A binding site made largely of β-strands poses a mixed chemical problem: nonpolar side chains have to be covered, while the polar groups buried beside them need hydrogen-bond partners. On this target, a DUF4286 family protein from Bacteroidales, phenylalanines and methionines lay among threonines and an asparagine, with charged residues in the adjoining loops.

Target sequence: MVVNTTFHVEQSIEQEFIDWIRSDYISEAVTKAHLHTPLFMRILTPMEGGTGYAVQLQAQSKAHVEEWLEAIQPRLLSAMAQKWGKKVMFFTTVMEKVK

Starting minibinder of 87 residues: SKEKRKEYVERKVKSVRKEALEEARKDGLDEELVDKLLQKHIKEATEEYLEYSEDDDDEEFYRRFPILMMLVIQNVLLMLKVKKLNQ

A model of the two together, with the target as the first chain:
Amino acid sequence: MVVNTTFHVEQSIEQEFIDWIRSDYISEAVTKAHLHTPLFMRILTPMEGGTGYAVQLQAQSKAHVEEWLEAIQPRLLSAMAQKWGKKVMFFTTVMEKVK
Amino acid sequence: SKEKRKEYVERKVKSVRKEALEEARKDGLDEELVDKLLQKHIKEATEEYLEYSEDDDDEEFYRRFPILMMLVIQNVLLMLKVKKLNQ
């Protein structure tokens, strides 16, 4: 299973955001949610007011995805919102591999 | 005002959906699958955003909605691009 989150980040907090994704967000996804194969990407399509990023994560089971979406990611996203407020936006989707 | 926001959203969704399908075509993605996923995720994101943004002033609402739509679109396209590369 694959979980993908896209972010829009205003320039003023962009470097702090990048650092936080690497040090906190991905770290907790791997160590606490047991997700793997993180992919951190900059979205090249221009966006108004900032820059787009994506973090893609893989899961071995539906249970790991559920723990991420229901417990761990909400806390991380809440911390992000406390730090940067309206300067960051996000959207999450989940995809399953089709046979 | 809530009605005005809904009218704007409906018009904007039509515009961004058209642009997203053009990008999908250029990238060689399955346009029918892209359209189906976009309709689903745009609808869900829009309904949630309309409720969540109820206390935002109009300037903030009209600034953020297009950004949200772009995040949804790029998320769907990226999912399908990565899936295509892994096959």

All structures were computed, and every statement about binding came from a prediction of the interface rather than a measurement. The starting binder engaged the site mainly through helix 3, with a contribution from helix 2. Each candidate was made from and compared with the best design up to that point, called the working design. Target residues are labelled as such below; all others belong to the binder.

The first candidate combined His41Ser and Tyr49Phe in helix 2. His41 had rested against target Phe91 and Thr93, whereas Tyr49 had no persistent target contact. The pair amounted to a neutral change in predicted binding and was not retained. Ser41 still reached target Phe91 but not Thr93, suggesting that the latter contact was dispensable.

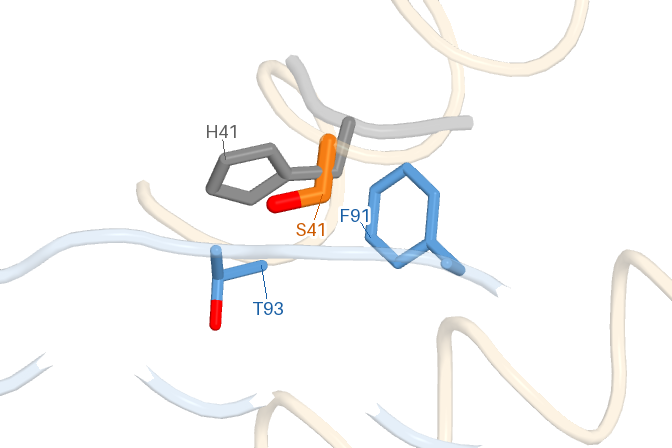
His41Ser beside target Phe91 and Thr93, with the old side chain in gray, the new one in orange and target residues in blue. Throughout, dashed lines are the polar contacts of just the one model drawn; only those that persist from model to model count as bonds in the text.

Glu60Ser and Asn75Gln altered helix 3. Glu60 had formed a salt bridge with target Lys86, and Asn75 had hydrogen-bonded to target Asn4, Thr6, Thr93 and the backbone of Asn4 and Phe91. The predicted outcome for target engagement was a large loss. The binder could not be placed reliably. Glutamine's extra methylene may have pushed the amide out of register, although removal of the salt bridge could also have contributed.

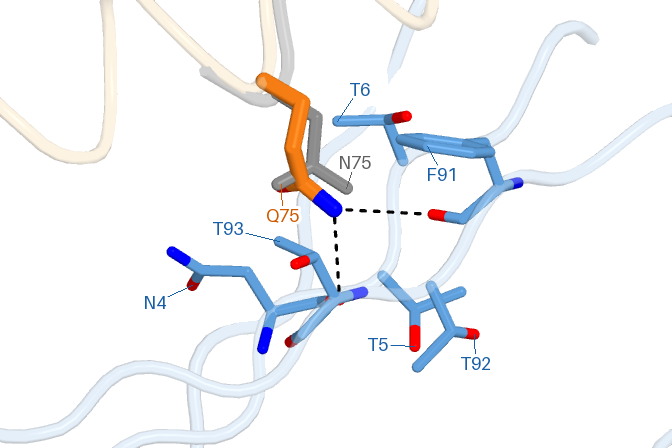
Asn75Gln with target Asn4, Thr6, Phe91 and Thr93.

Leu37Glu in helix 2 was combined with Val82Ala and Asn86Met in helix 3. Of the original residues, only Val82 had a steady partner, target Gln56. This binder was a stronger predicted hit and became the working design. Met86 lay against target Val2, Ala82 only grazed target Gln56, and Glu37 made no lasting contact. The added nonpolar contact was a plausible source of the gain, but no substitution was tested alone.

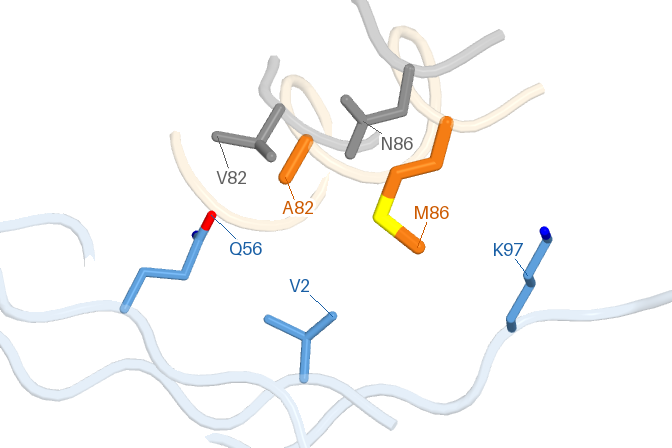
Asn86Met and Val82Ala near target Val2, Gln56 and Lys97.

Leu71Val and Asn75Asp changed the middle of helix 3. Beside the Asn75 network, Leu71 had contacted target Thr6, Phe7, His8, Met47, Met89 and Phe90, with a backbone hydrogen bond to Thr6. Affinity was expected to fall should the binder carry both. Val71 gained target Phe91 but lost Phe7, Met47, Met89 and the hydrogen bond, while Asp75 no longer bonded to the backbone of target Asn4 or Phe91. Poorer filling and the loss of an amide donor were both likely costs.

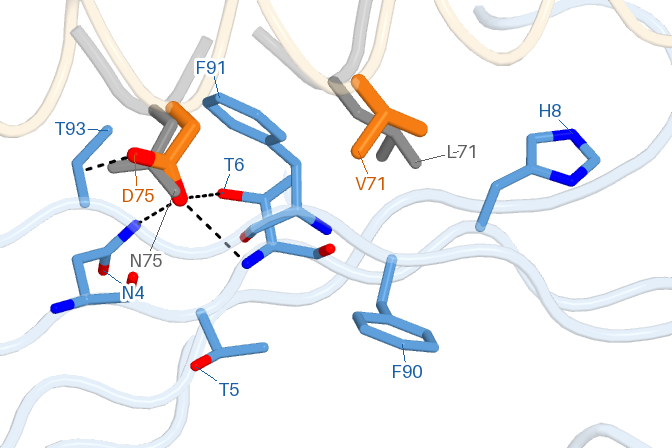
Asn75Asp and Leu71Val among target Asn4, Thr6, His8, Phe91 and Thr93.

Leu71Val was then paired with Val72Phe, replacing the broadly engaged leucine and a valine that had touched target Phe91. With these installed, the binder was predicted to be far inferior. Val71 reached less of the target, Phe72 stayed on target Phe91, and Asn75 lost a hydrogen bond to target Asn4. A smaller residue beside a bulkier one may have shifted the seating of the helix.

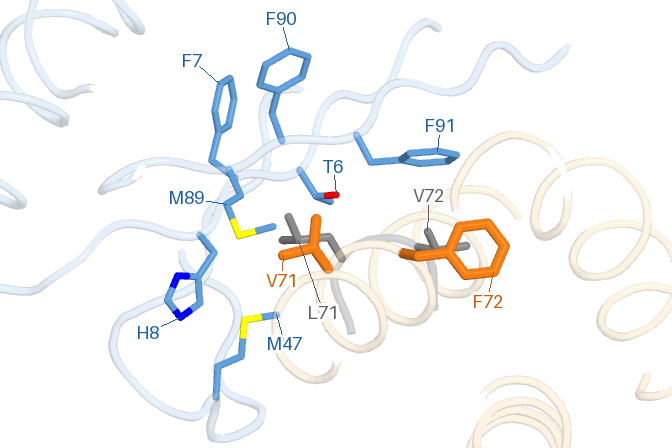
Leu71Val and Val72Phe with target Thr6, His8, Phe90 and Phe91.

Arg64His and Met79Glu lay on helix 3. Arg64 had contacted target Met89 and the like-charged Lys86, and Met79 had covered target Val2, Asn4, Val94 and Met95. The pair represented a major downgrade in modelled binding. His64 kept both neighbours, but Glu79 retained only target Met95. A carboxylate probably suited this largely nonpolar patch poorly, though the histidine may have shared the cost.

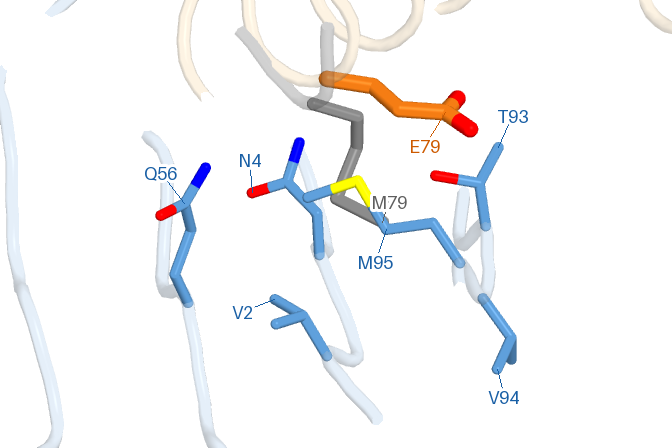
Met79Glu facing target Val2, Asn4, Val94 and Met95.

Another candidate carried Ile67Leu, Leu71Asn and Ala82Glu. Ile67 had shared target His8 and Met89 with Leu71, while Ala82 had skimmed target Gln56. The computed result for engagement was a severe loss. No dependable binding arrangement emerged. Placing a polar amide in the mostly nonpolar surroundings of Leu71 was one plausible cause.

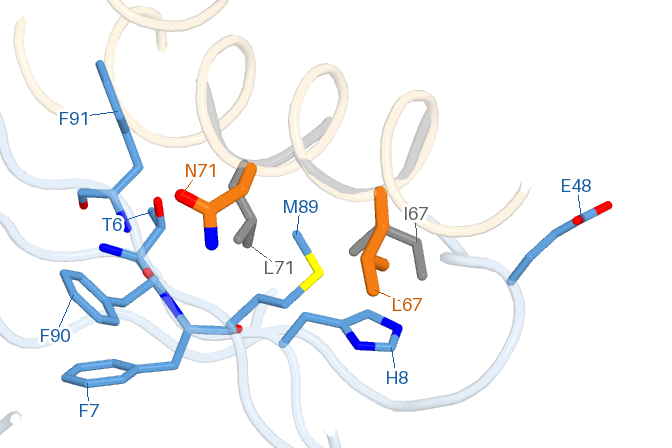
Leu71Asn and Ile67Leu, superimposed on the earlier design's pose, near target Thr6, His8, Met89 and Phe90.

Leu71Val and Asn75Asp, at the positions facing target Thr6, were next joined by Gln74Ile. Gln74 had lain along target loop residues Ile43, Thr45 and Met47. This candidate was a much weaker predicted hit than the working design. Ile74 lost target Thr45, and Val71 and Asp75 again gave up packing and backbone bonds. Because the pair alone had cost less, the β-branched isoleucine probably added to the damage.

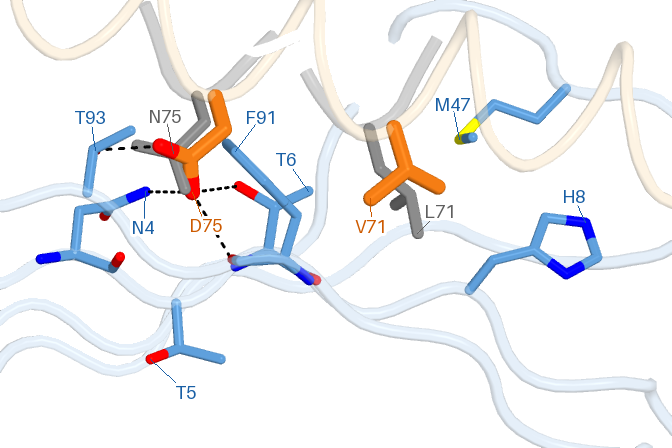
Asn75Asp and Leu71Val beside target Asn4, Thr6, Met47 and Phe91.

Glu60His, Gln74Val and Leu80Lys replaced, respectively, a salt-bridge partner of target Lys86, the glutamine along the target loop, and a leucine marginally touching target Met95. For a binder carrying all three, affinity was predicted to drop sharply. His60 had no steady partner, Val74 reached only target Ile43, and Lys80 remained marginal. The broken ion pair and reduced loop coverage could each have mattered.

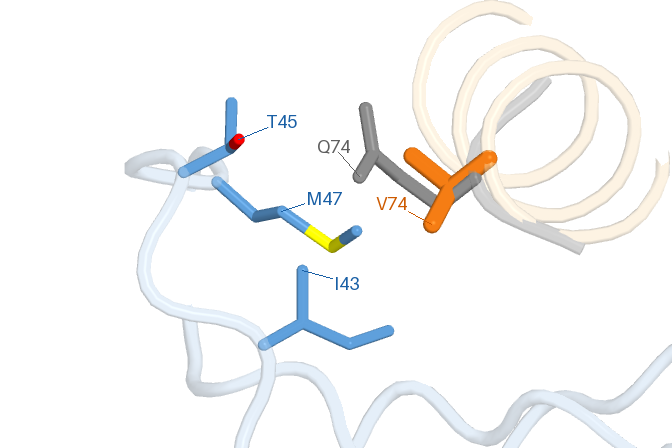
Gln74Val alongside target Ile43, Thr45 and Met47.

Glu23Thr in helix 1 accompanied Arg64Met. Glu23 had brushed target Thr45, and Arg64 had leaned on target Lys86 and Met89. With both in place, the binder was modelled as inferior. Thr23 made no steady contact, while Met64 kept both neighbours and removed the like-charge pairing. The contacts did not readily explain the decline.

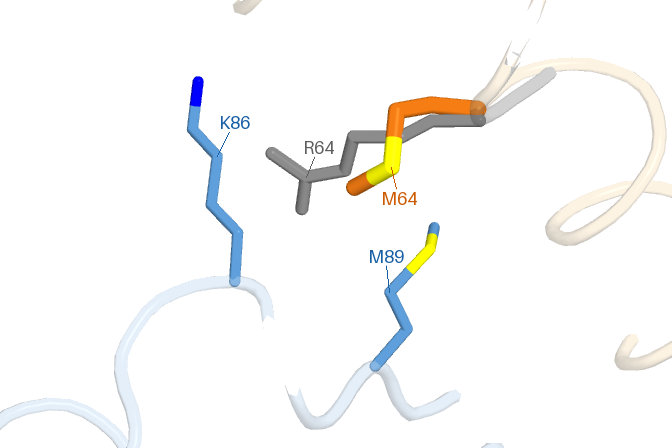
Arg64Met next to target Lys86 and Met89.

Asp56Tyr changed a loop residue that had formed a salt bridge with target Lys86, and Lys83Ile a helix 3 residue that had touched target Met95. Together they were an upgrade to predicted binding, and this candidate became the working design. Tyr56 had no stable contact, but Ile83 met target Met95 and Lys97. Glu37 and Leu80 also settled against target Met95, and Arg64 hydrogen-bonded to the backbone of target Lys86. Closer packing around the methionine may have outweighed the lost salt bridge, although the two substitutions were not separated.

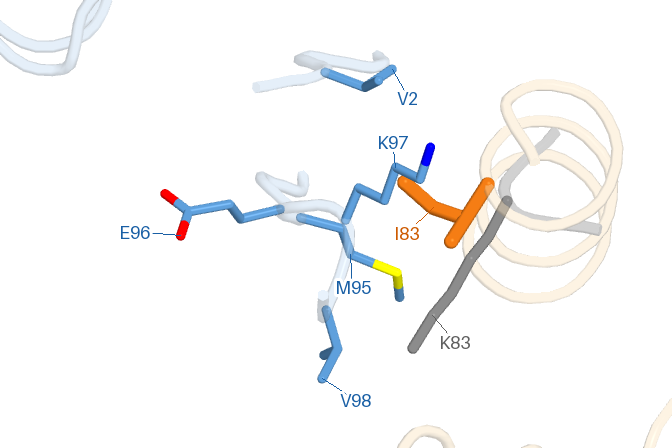
Lys83Ile with target Val2, Met95 and Lys97.

Leu71Val and Asn75Asp were examined in this new background, where Leu71 and Asn75 still held their original contacts around target Thr6. The predicted effect on engagement was a loss. Val71 again relinquished target Phe7, Met47 and Met89, and Asp75 the backbone of target Asn4 and Phe91. Gains elsewhere had apparently not made this pair tolerable.

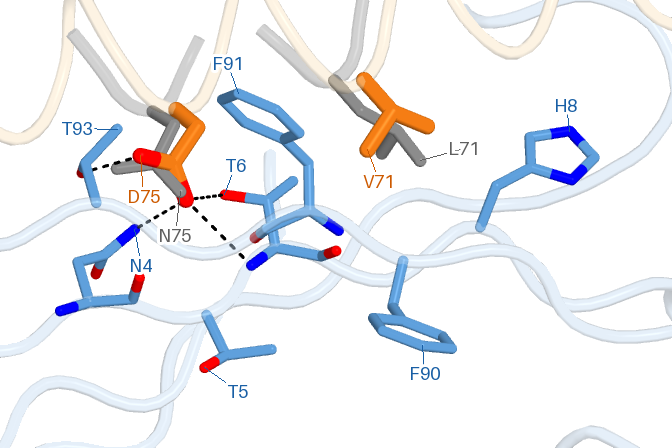
Asn75Asp and Leu71Val against target Asn4, Thr6, Phe90 and Phe91.

Arg64His with Asn75Asp left Leu71 intact. Arg64 had touched target Met89 and bonded to the backbone of target Lys86, while Asn75 had bridged the target strands. The resulting binder was a weaker computed hit than the working design. His64 kept both neighbours without the hydrogen bond, and Asp75 bonded to target Asn4 and Thr93 but not to the backbone. Charged aspartate cannot donate to a backbone carbonyl, which probably explained part of the loss.

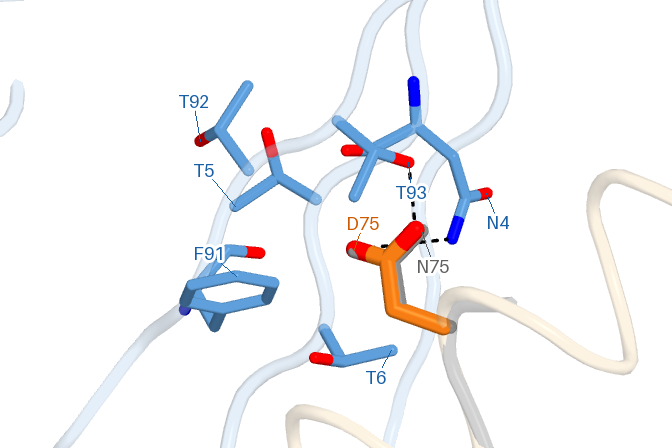
Asn75Asp amid target Asn4, Thr6, Phe91 and Thr93.

Ile67Gly was paired with Gln87Val at the binder's C-terminus. Ile67 had sat against target His8 and Met89, whereas Gln87 had scarcely reached target Lys97. Should the binder carry both, its affinity was expected to fall steeply. Its position on the target was left uncertain. Glycine removes side-chain packing and tends to destabilize helices, making it the likelier cause.

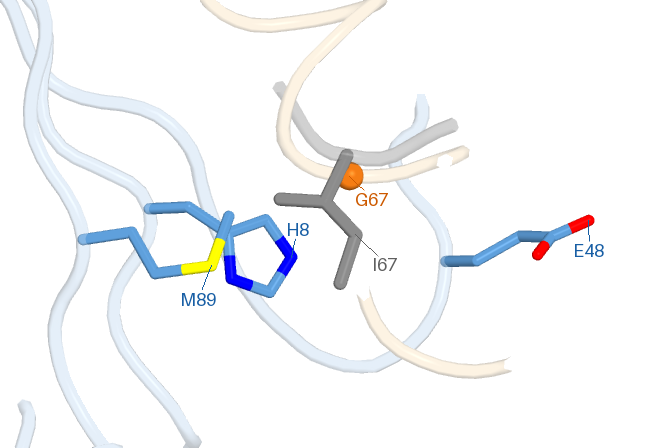
Ile67Gly near target His8, Glu48 and Met89.

Glu37Asp and Leu78Arg replaced residues that had contacted target Met95 and Ile43, respectively. So modified, the binder was predicted to be markedly inferior. The shorter Asp37 hardly reached target Met95, while Arg78 remained against target Ile43. Both reduced packing and a charge beside a nonpolar side chain may have been costly.

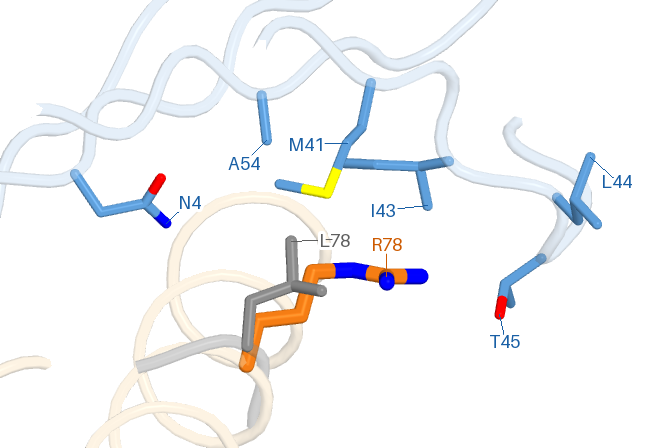
Leu78Arg beside target Met41, Ile43 and Ala54.

Leu71Ala and Asn75Asp replaced the leucine that had spanned target Phe7, Met47 and Met89 and the asparagine that had bonded to the target backbone. The combination was a large downgrade in predicted binding. No trustworthy complex was obtained. As valine had cost less alongside the same aspartate, side-chain bulk at binder position 71 appeared to matter.

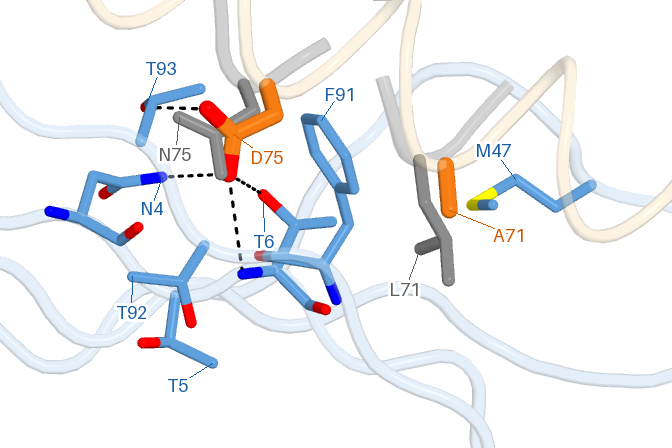
Asn75Asp and Leu71Ala with target Asn4, Thr6, Met47 and Phe91.

Ala45Tyr in helix 2 was combined with Val72Met and Leu78Met. Ala45 and Val72 had both touched target Phe91, and Leu78 had touched target Ile43. The modelled outcome for engagement was a heavy loss. Met78 extended to target Met41 and Ala54, and Met72 kept target Phe91, but Tyr45 and His41 lost that ring and Asn75 lost its bond to target Thr6. Crowding around the phenylalanine may have outweighed the added contacts.

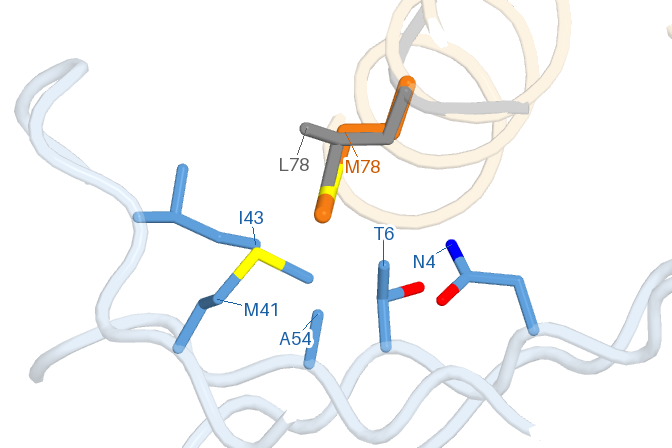
Leu78Met among target Met41, Ile43 and Ala54.

The best design overall carried Leu37Glu, Asp56Tyr, Val82Ala, Lys83Ile and Asn86Met. Its interface was modelled with confidence, and its predicted binding was far better than that of the starting design.

Final sequence: SKEKRKEYVERKVKSVRKEALEEARKDGLDEELVDKELQKHIKEATEEYLEYSEDYDDEEFYRRFPILMMLVIQNVLLMLKAIKLMQ

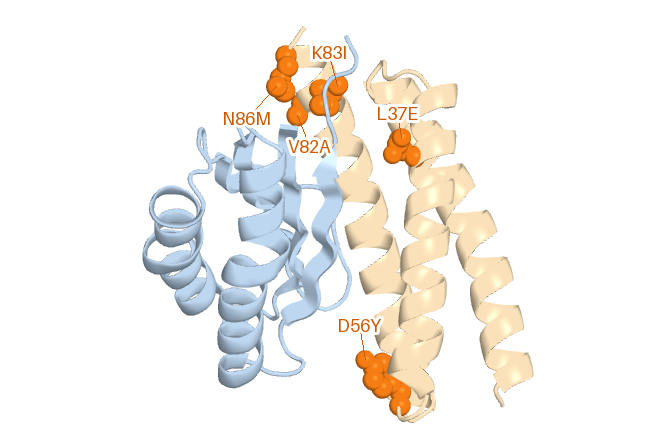
The whole final complex, with the target in pale blue, the binder in pale orange and side chains that differ from the start as orange spheres.

Although substitutions were always tested in groups, the predictions favored a helix anchored by a bulky nonpolar Leu71 and by Asn75, whose short, neutral amide could bond to both target side chains and backbone. They favored nonpolar support from Ile67, Leu78 and Met79, compact Ala45 and Val72 against target Phe91, and Gln74 beside target Ile43. At the charged edge, the preferred design paired Glu60 and Arg64 with target Lys86, and Arg63 with target Glu10. Near the helix end, the predictions favored designs with nonpolar Ile83 and Met86 over target Val2, Met95 and Lys97. They disfavored combinations that shrank binder positions 67 or 71, replaced Asn75, crowded target Phe91, or put a charge at binder positions 78 or 79.